Researcher: The surface our nanobody covers on the regulatory protein MarR from Leptonema illini is mostly helical, mixing positively charged and hydrophobic side chains.

The target sequence is: MSRSDHPVFVHFLLRLQEEADRFVKERLDRIGLDIGRTHLEILLYLARKGESAMQPLARAIHRDKSTLTALVQRLEREQLIERGESEDRRIRPIRLTPKAQKLRPALLRILPDLHRHLSRSLSRQERETLRRLLRGIFLSVVDAERSPNIIYEKPGRDAP

The starting nanobody, numbered sequentially along its chain, is: QVQLVETGGGLVQAGGSLRLSCAASGRGFYLLSIAWFRQAPGTEREFVALIDRRGITNYADSVKGRFVISRDNDKNMAYLQMNSLKSEDTAIYYCGARDDFGGEPPRDPEDYQYWGQGTQVTVSS

In silico complex, binder last:
């Protein structure tokens, strides 16, 4: 890498991550929720999945056990998630509460709004170029093992 | 980039079954949401089914209970199993893909970055 390739884009990347977190936090505050972006990720995952045990959830959001426990406890205190029924009381799945279900439309708009906010000055061609470049960087530096993948069961498990 | 090729179309009698395949080449199949769309003459592309990179599926109401979408990341393949076919299922079926970074995958064809050439499905009564 030549000296003309000063690491300015890394600075922008880190600052833009901070802006994304601030934007999401601000939007959650507007709807009366004192939670952060990772809590939002949990809520959106449960909204699509229906319910989840702790281990699949930890894999889905890439957090260690203690961090996930704190995130879940916060969501329970905010009455956004609840424990479901299970034959083993120690392994009860979690799911969205009726309160969180009512908030789904507002929650679902936050990430599209963030995308629009970050990309508002870019043309369609510029957005596509950026996507391709970021995809290339991601594929070169992030192993498939560290990329979030939900282990999908064989066909016929879900609807239809 | 990513290139998609559909196979498995053909002529089938009503009540029959077909399995469509979508083969991907290029890097990063595991990052993609895959969706099937269909288009009958004189209509717009209509959403049929999607599977996101996490394996969560979604279906158009008209195909629920009859169609099953699946994927095999090791082979860079996605599939659409079509059962109990009806004459109104006659269309060109397209495999579309987009990078998936969470959230609800879209059902609008304009939100997909990669497309195959399509495969004709004809259901005779």
């Amino acid at each position: 890498m030549s000296r003309s390739d000063h690491p300015v884009f890394v600075h922008f990347l880190l600052r833009l991550q901070e802006e994304a977190d601030r934007f999401v936090k601000e939007r959650l505050d507007r709807i009366g929720l004192d939670i952060g972006r990772t809590h939002l990720e949990i809520l959106l995952y449960l909204a699509r999945k229906g319910e989840s045990a702790m281990q699949p959830l930890a894999r889905a959001i890439h957090r260690d056990k203690s961090t996930l426990t704190a995130l879940v406890q916060r969501l329970e205190r905010e009455q956004l998630i609840e424990r479901g029924e299970s034959e083993d009381r120690r392994i009860r799945p979690i799911r969205l509460t009726p309160k969180a279900q009512k908030l789904r439309p507002a929650l679902l708009r936050i990430l599209p709004d963030l995308h629009r906010h970050l990309s508002r000055s870019l043309s369609r061609q510029e957005r596509e170029t950026l996507r391709r470049l970021l995809r290339g960087i991601f594929l070169s530096v992030v192993d498939a093992e560290r990329s979030p993948n939900i282990i999908y069961e064989k066909p016929g498990r879900d609807a239809p | 980039q990513v290139q998609l090729v559909e196979t498995g179309g053909g002529l089938v009698q009503a009540g029959g079954s077909l399995r469509l395949s979508c083969a991907a080449s290029g890097r990063g199949f595991y990052l993609l949401s895959i969706a099937w769309f269909r288009q009958a003459p004189g209509t717009e592309r209509e959403f049929v089914a999607l599977i996101d990179r996490r394996g969560i599926t979604n279906y158009a109401d008209s195909v629920k209970g009859r169609f099953v979408i699946s994927r095999d990341n090791d082979k860079n393949m996605a599939y659409l199993q079509m059962n109990s076919l009806k004459s109104e299922d006659t269309a060109i079926y397209y495999c579309g893909a987009r990078d998936d970074f969470g959230g609800e995958p879209p059902r609008d064809p304009e939100d997909y970055q990669y497309w195959g050439q399509g495969t004709q499905v004809t259901v005779s009564s």

Modeller: All structures and outcomes here are model predictions, untested by experiment. Each step changes the binder and is compared with the reference, the best design so far.

Researcher: What does p.Leu32Ser do in CDR1, where the leucine grazes target Arg135?

Modeller: The modelled interface deteriorates, and no reliable pose emerges. So faint a contact hardly explains that; perhaps leucine supports the loop itself.

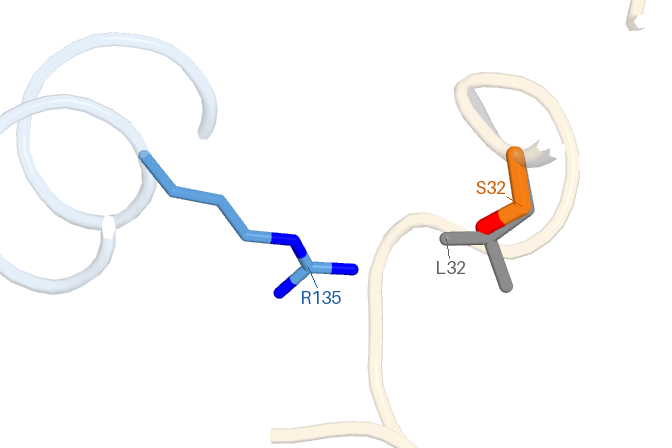
The p.Leu32Ser change near Arg135, with the old side chain gray, the new one orange and target residues blue. Only one of the repeated predictions is pictured each time, with dashes for its possible hydrogen bonds; a bond that most other predictions lack is treated as absent in the text.

Researcher: And p.Gly28Tyr + p.Arg53Tyr? In CDR1, Gly28 makes a backbone hydrogen bond to target Arg135, while Arg53 in CDR2 has no consistent partner.

Modeller: Computed binding goes down sharply, and the binder cannot be placed confidently. Replacing glycine may strain CDR1, but either change could be responsible.

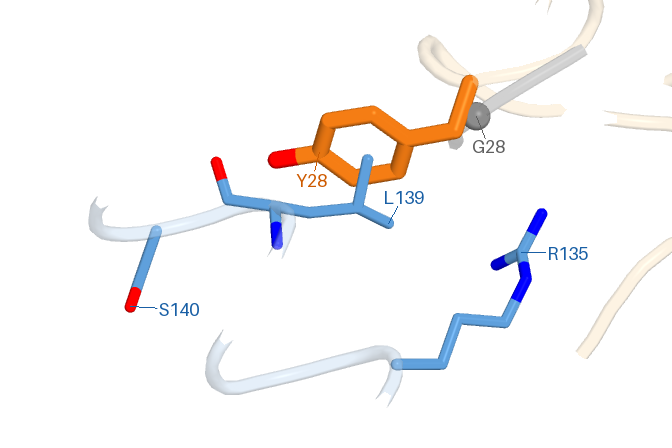
The p.Gly28Tyr change, laid onto the earlier pose, with target Arg135, Leu139 and Ser140.

Researcher: What about p.Pro105Ile? That CDR3 proline only brushes target Arg48.

Modeller: It is predicted to be beneficial and becomes the reference. Isoleucine also barely reaches Arg48, but the pose shifts: binder Asp100 gains a salt bridge to that arginine, Glu104 a backbone hydrogen bond to it, and Ile56 meets target Lys49. Removing proline's backbone constraint may let the loop settle better.

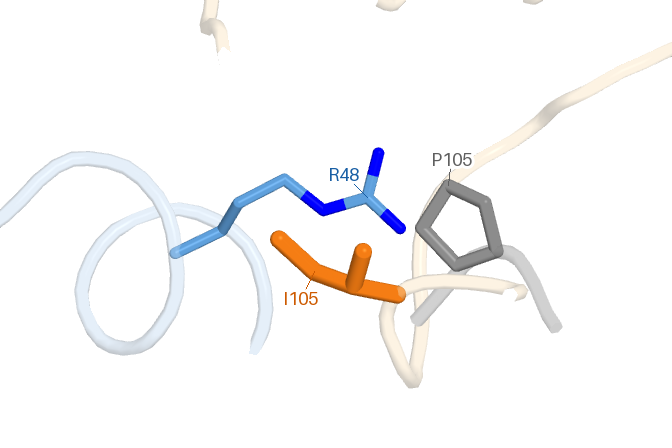
The p.Pro105Ile change beside target Arg48.

Researcher: In CDR2, Ile56 now rests against target Arg48 and Lys49. How does p.Ile56Val fare?

Modeller: It is predicted to be neutral, so the reference stands. Valine keeps both contacts, suggesting that isoleucine's extra carbon adds little.

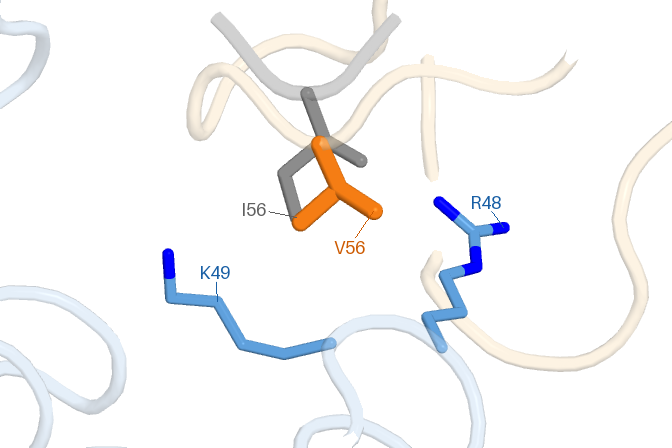
The p.Ile56Val change with target Arg48 and Lys49.

Researcher: Take p.Leu32Gln + p.Ile105Pro, where the old residues lightly touch target Arg135 and Arg48, respectively.

Modeller: The modelled interaction gets much weaker, with no dependable pose. Restoring proline undoes the earlier gain, but the starting design had a pose with proline, so a polar residue at 32 again looks suspect.

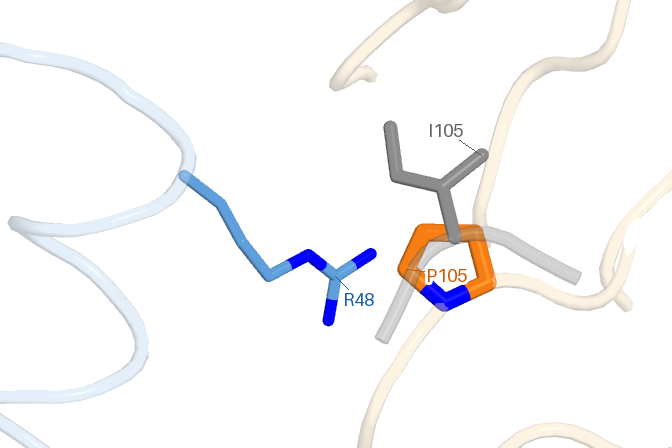
The p.Ile105Pro change near target Arg48.

Researcher: What of p.Leu31Tyr + p.Asp52Glu? Leu31 in CDR1 lies against target Phe138 and Leu139, and Asp52 in CDR2 forms a salt bridge with target Arg48.

Modeller: The pair is predicted to be harmful. Both positions keep their partners, and Tyr31 adds a hydrogen bond to target Asp143. However, the pose moves, separating binder Tyr30 from Leu139 and binder Asp100 from Arg48. The larger side chains may displace their neighbours.

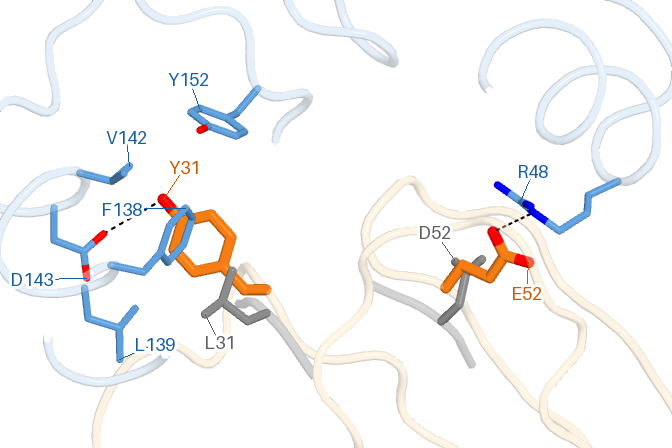
The p.Leu31Tyr + p.Asp52Glu changes with target Arg48, Phe138, Leu139 and Asp143.

Researcher: Phe101 in CDR3 packs against target Phe138. What happens with p.Phe101Leu?

Modeller: Computed binding goes down. Leucine loses Phe138 and only skims target Leu111, while binder Glu104 loses its bond to Arg48 in a shifted pose. The broad ring probably fills this space better.

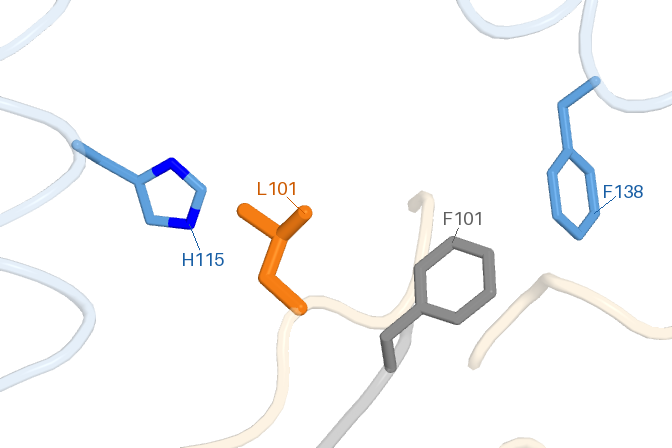
The p.Phe101Leu change with target His115 and Phe138.

Researcher: How about p.Arg54Phe + p.Gly102Tyr? Arg54 in CDR2 leans on target Tyr45, and Gly102 in CDR3 scarcely meets target Arg48.

Modeller: The modelled interface improves, and both changes enter the reference. Phe54 contacts target Tyr45 and Ala60, while Tyr102 reaches target Glu41, Leu44 and Leu111. As the pose adjusts, the backbone of binder Phe101 bonds to Arg48 in place of Glu104. The rings probably bury more nonpolar surface, though their contributions cannot be separated.

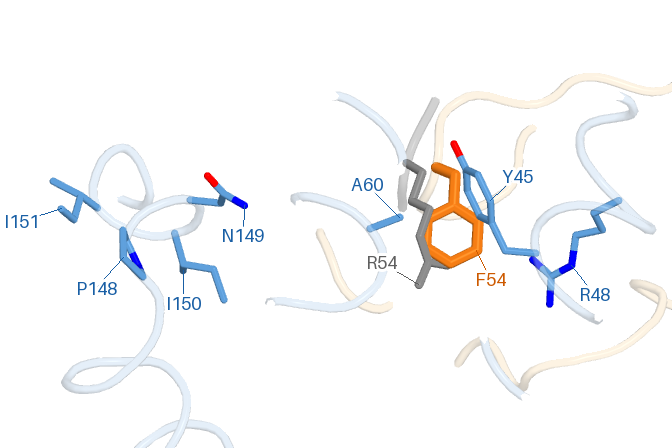
The p.Arg54Phe change with target Tyr45, Arg48 and Ala60.

Researcher: Consider p.Phe54Ala + p.Asp99Trp. Phe54 has those Tyr45 and Ala60 contacts, and Asp99 in CDR3 forms salt bridges with target Arg131 and Arg135.

Modeller: This is predicted to be strongly deleterious, leaving no trustworthy pose. Alanine gives up the ring, and tryptophan replaces a complementary charge with bulk; either could be costly.

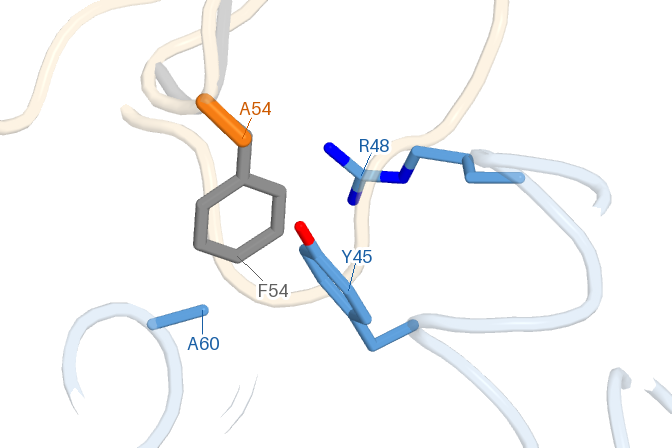
The p.Phe54Ala change, laid onto the earlier pose, with target Tyr45, Arg48 and Ala60.

Researcher: And p.Gly28Tyr + p.Tyr102Gly? Gly28 bonds to target Arg135 through its backbone, and Tyr102 sits against target Glu41, Leu44 and Leu111.

Modeller: The modelled interface deteriorates severely, and placement becomes uncertain. Earlier designs had a pose with Gly102, so Tyr28 may compound the loss of that ring.

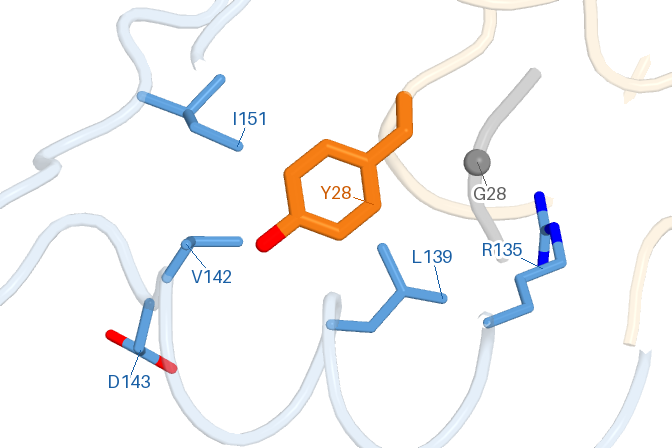
The p.Gly28Tyr change with target Arg135, Leu139 and Asp143.

Researcher: What follows from p.Tyr30Gly + p.Ile105His? Tyr30 in CDR1 covers target Leu139, and Ile105 now packs against target Arg48.

Modeller: The modelled interaction gets weaker. Gly30 has no lasting contact and His105 only grazes Arg48. A new salt bridge from binder Glu110 to target Arg124 apparently cannot offset the lost packing.

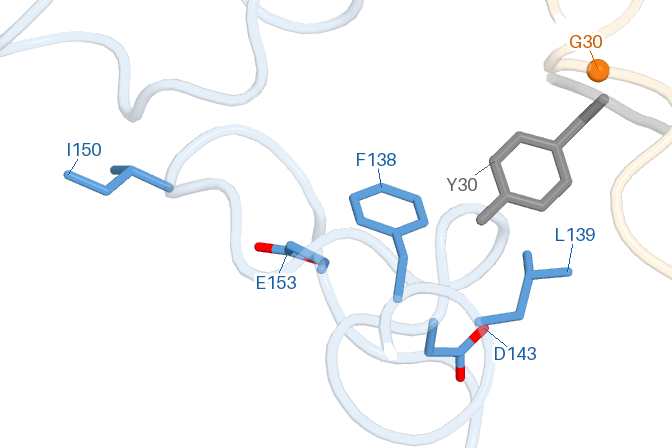
The p.Tyr30Gly change with target Phe138, Leu139 and Asp143.

Researcher: What about p.Ile56Val + p.Gln113Tyr? Ile56 touches target Arg48 and Lys49, and Gln113 in CDR3 lies against target Arg131.

Modeller: Computed binding goes up, and both are carried forward. Val56 keeps only Lys49, but binder Asp52 now packs against Arg48, and the Phe54 backbone bonds to Lys49. Tyr113 retains the Arg131 contact, and aromatic rings suit arginine's flat, charged end. Since valine alone was neutral earlier, tyrosine is the likelier source of the gain.

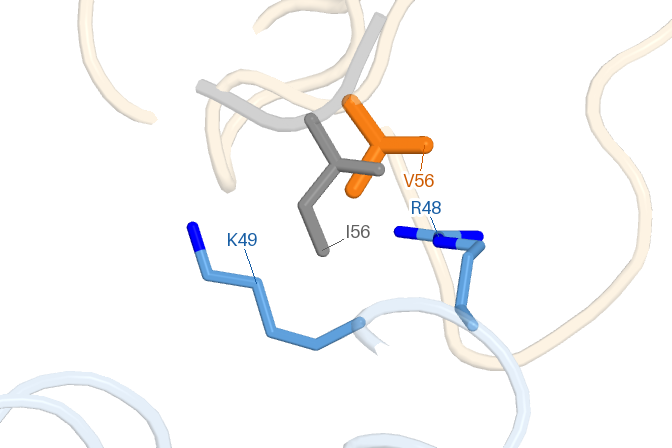
The p.Ile56Val change beside target Arg48 and Lys49.

Researcher: Now p.Gly28Tyr + p.Tyr102Leu. Gly28 retains its Arg135 bond, and Tyr102 has added a hydrogen bond to the backbone of target Ala60.

Modeller: That is predicted to be deleterious. Tyr28 contacts target Leu139 and bonds to Asp143, but the pose shifts and its CDR1 neighbours suffer: Arg27 loses Arg135 and Leu139, and Leu31 loses Phe138. Leu102 touches target Glu41 and Tyr45, giving up Leu44, Leu111 and the Ala60 bond. Both loops seem to fit less well.

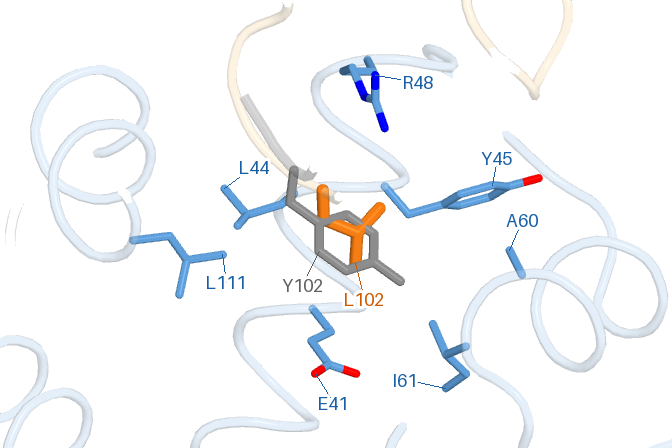
The p.Tyr102Leu change with target Glu41, Leu44, Tyr45, Ala60 and Leu111.

Researcher: How does p.Arg53Phe + p.Tyr114Thr fare? Arg53 sits near the like charge of target Arg48, and Tyr114 in CDR3 hydrogen-bonds to target Arg131.

Modeller: Computed binding drops steeply. Phe53 just brushes target Tyr152, and Thr114 has no steady partner. In the altered pose, binder Phe54 loses Arg48 and Lys49. Threonine is probably too short to reach Arg131, and any relief from repulsion fails to compensate.

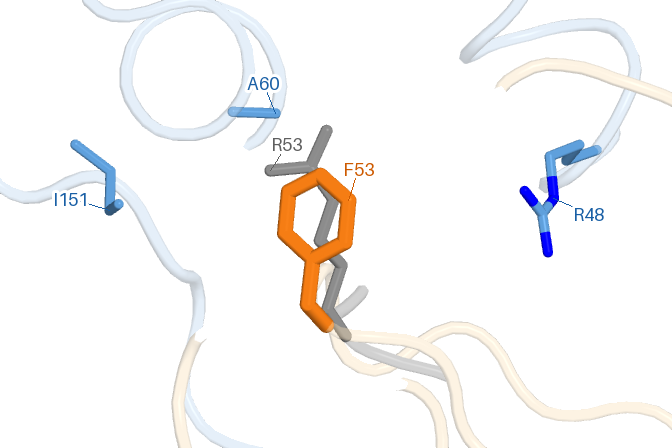
The p.Arg53Phe change with target Arg48, Ala60 and Ile151.

Researcher: And p.Leu32Ile + p.Asp52Gly? Leu32 skims target Arg135, while Asp52 both packs and pairs with target Arg48.

Modeller: The modelled interface deteriorates. Ile32 touches Arg135 just as lightly, but Gly52 cannot form the salt bridge, and binder Phe54 also slips off Arg48. The missing charge is the plainer explanation, though it is not isolated.

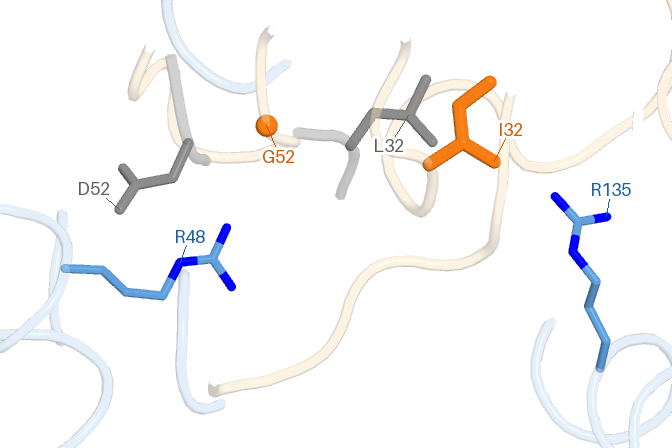
The p.Leu32Ile + p.Asp52Gly changes with target Arg48 and Arg135.

Researcher: What does p.Asp99Glu + p.Phe101Tyr do? Asp99 bridges target Arg131 and Arg135, and the Phe101 backbone bonds to target Arg48.

Modeller: It is predicted to be harmful. Those interactions all survive, but the pose moves and binder Gly28 loses its bond to Arg135. The extra length or the added hydroxyl may disturb a close fit.

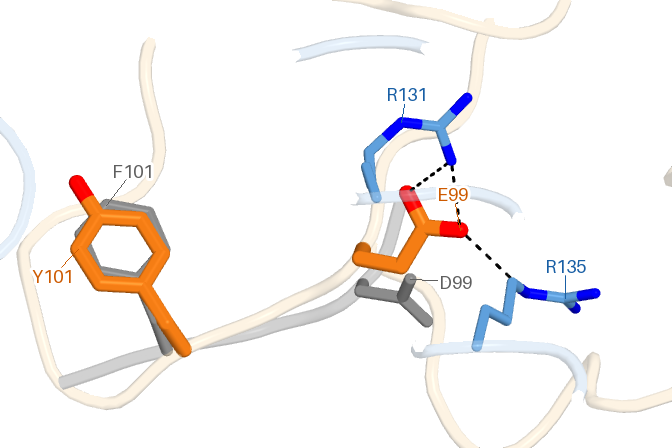
The p.Asp99Glu + p.Phe101Tyr changes with target Arg131 and Arg135.

Researcher: Take p.Asp99Asn + p.Tyr114Trp, with Asp99 holding those salt bridges and Tyr114 bonded to target Arg131.

Modeller: The modelled interaction gets far weaker. Uncharged Asn99 manages only a hydrogen bond to Arg135, which Trp114 barely reaches, so neither holds Arg131. That probably contributes to the shifted pose, in which binder Tyr102 and Gly103 lose their bonds to target Ala60 and Arg48, respectively.

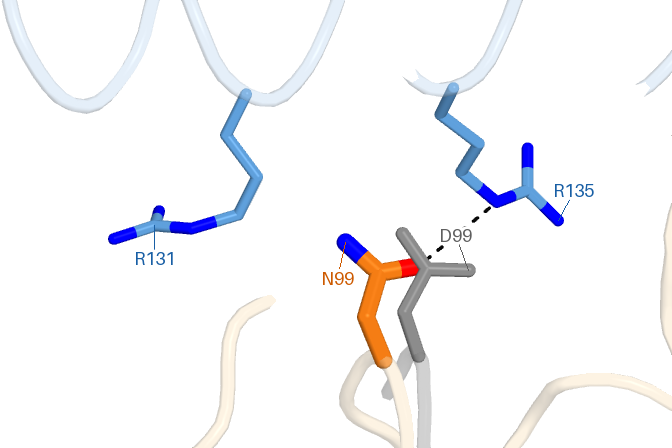
The p.Asp99Asn change with target Arg131 and Arg135.

Researcher: What about p.Gly28Glu + p.Phe101His? The old residues make backbone hydrogen bonds to target Arg135 and Arg48, respectively.

Modeller: Computed binding goes down a long way. Glu28 forms a salt bridge with Arg135 and His101 keeps the backbone bond, yet the pose shifts. Binder Arg27 loses its Arg135 bond, and Tyr114 switches from Arg131 to Arg135. A side chain at 28 may disrupt CDR1, though the smaller, more polar ring at 101 could also matter.

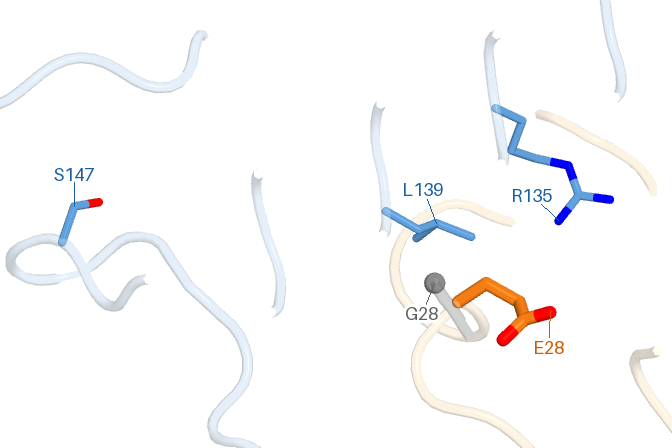
The p.Gly28Glu change with target Arg135, Leu139 and Ser147.

Researcher: Which design comes out best overall?

Modeller: The one carrying p.Arg54Phe + p.Ile56Val + p.Gly102Tyr + p.Pro105Ile + p.Gln113Tyr. Its computed binding is far better than the starting design's, although the predicted interface is only moderately confident.

Its sequence is: QVQLVETGGGLVQAGGSLRLSCAASGRGFYLLSIAWFRQAPGTEREFVALIDRFGVTNYADSVKGRFVISRDNDKNMAYLQMNSLKSEDTAIYYCGARDDFYGEIPRDPEDYYYWGQGTQVTVSS

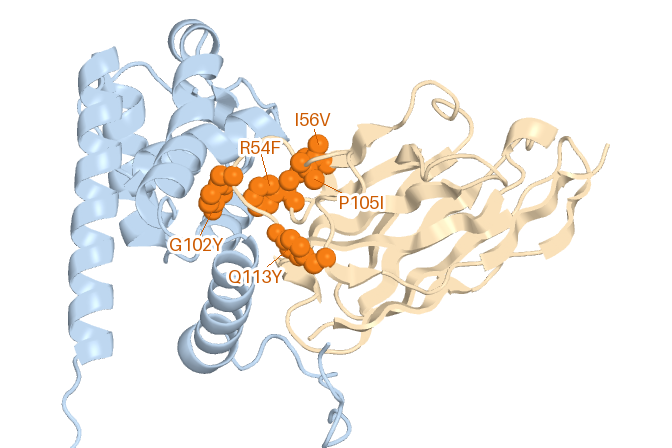
The whole final complex, with the target pale blue, the binder pale orange and side chains that differ from the start as orange spheres.

Researcher: So what does this target want from a binder?

Modeller: The predictions favor short acidic side chains facing its arginines: binder Asp52 and Asp100 at Arg48, and Asp99 between Arg131 and Arg135, with Tyr113 and Tyr114 also engaging Arg131. They favor aromatic rings at binder positions 54 and 102, covering the target's Tyr45, Ala60, Leu44 and Leu111, along with phenylalanine at 101 and isoleucine rather than proline at 105. In CDR1, they favor Tyr30 and Leu31 over the target's Phe138 and Leu139 patch, glycine at 28 and leucine at 32. Position 56 accepts valine or isoleucine.

They argue against removing or lengthening the acids at 52 and 99, shrinking those rings, adding a side chain at 28 or making 32 polar, though much of that evidence comes from paired changes. A new hydrogen bond or salt bridge is not expected to help if established contacts are lost with it.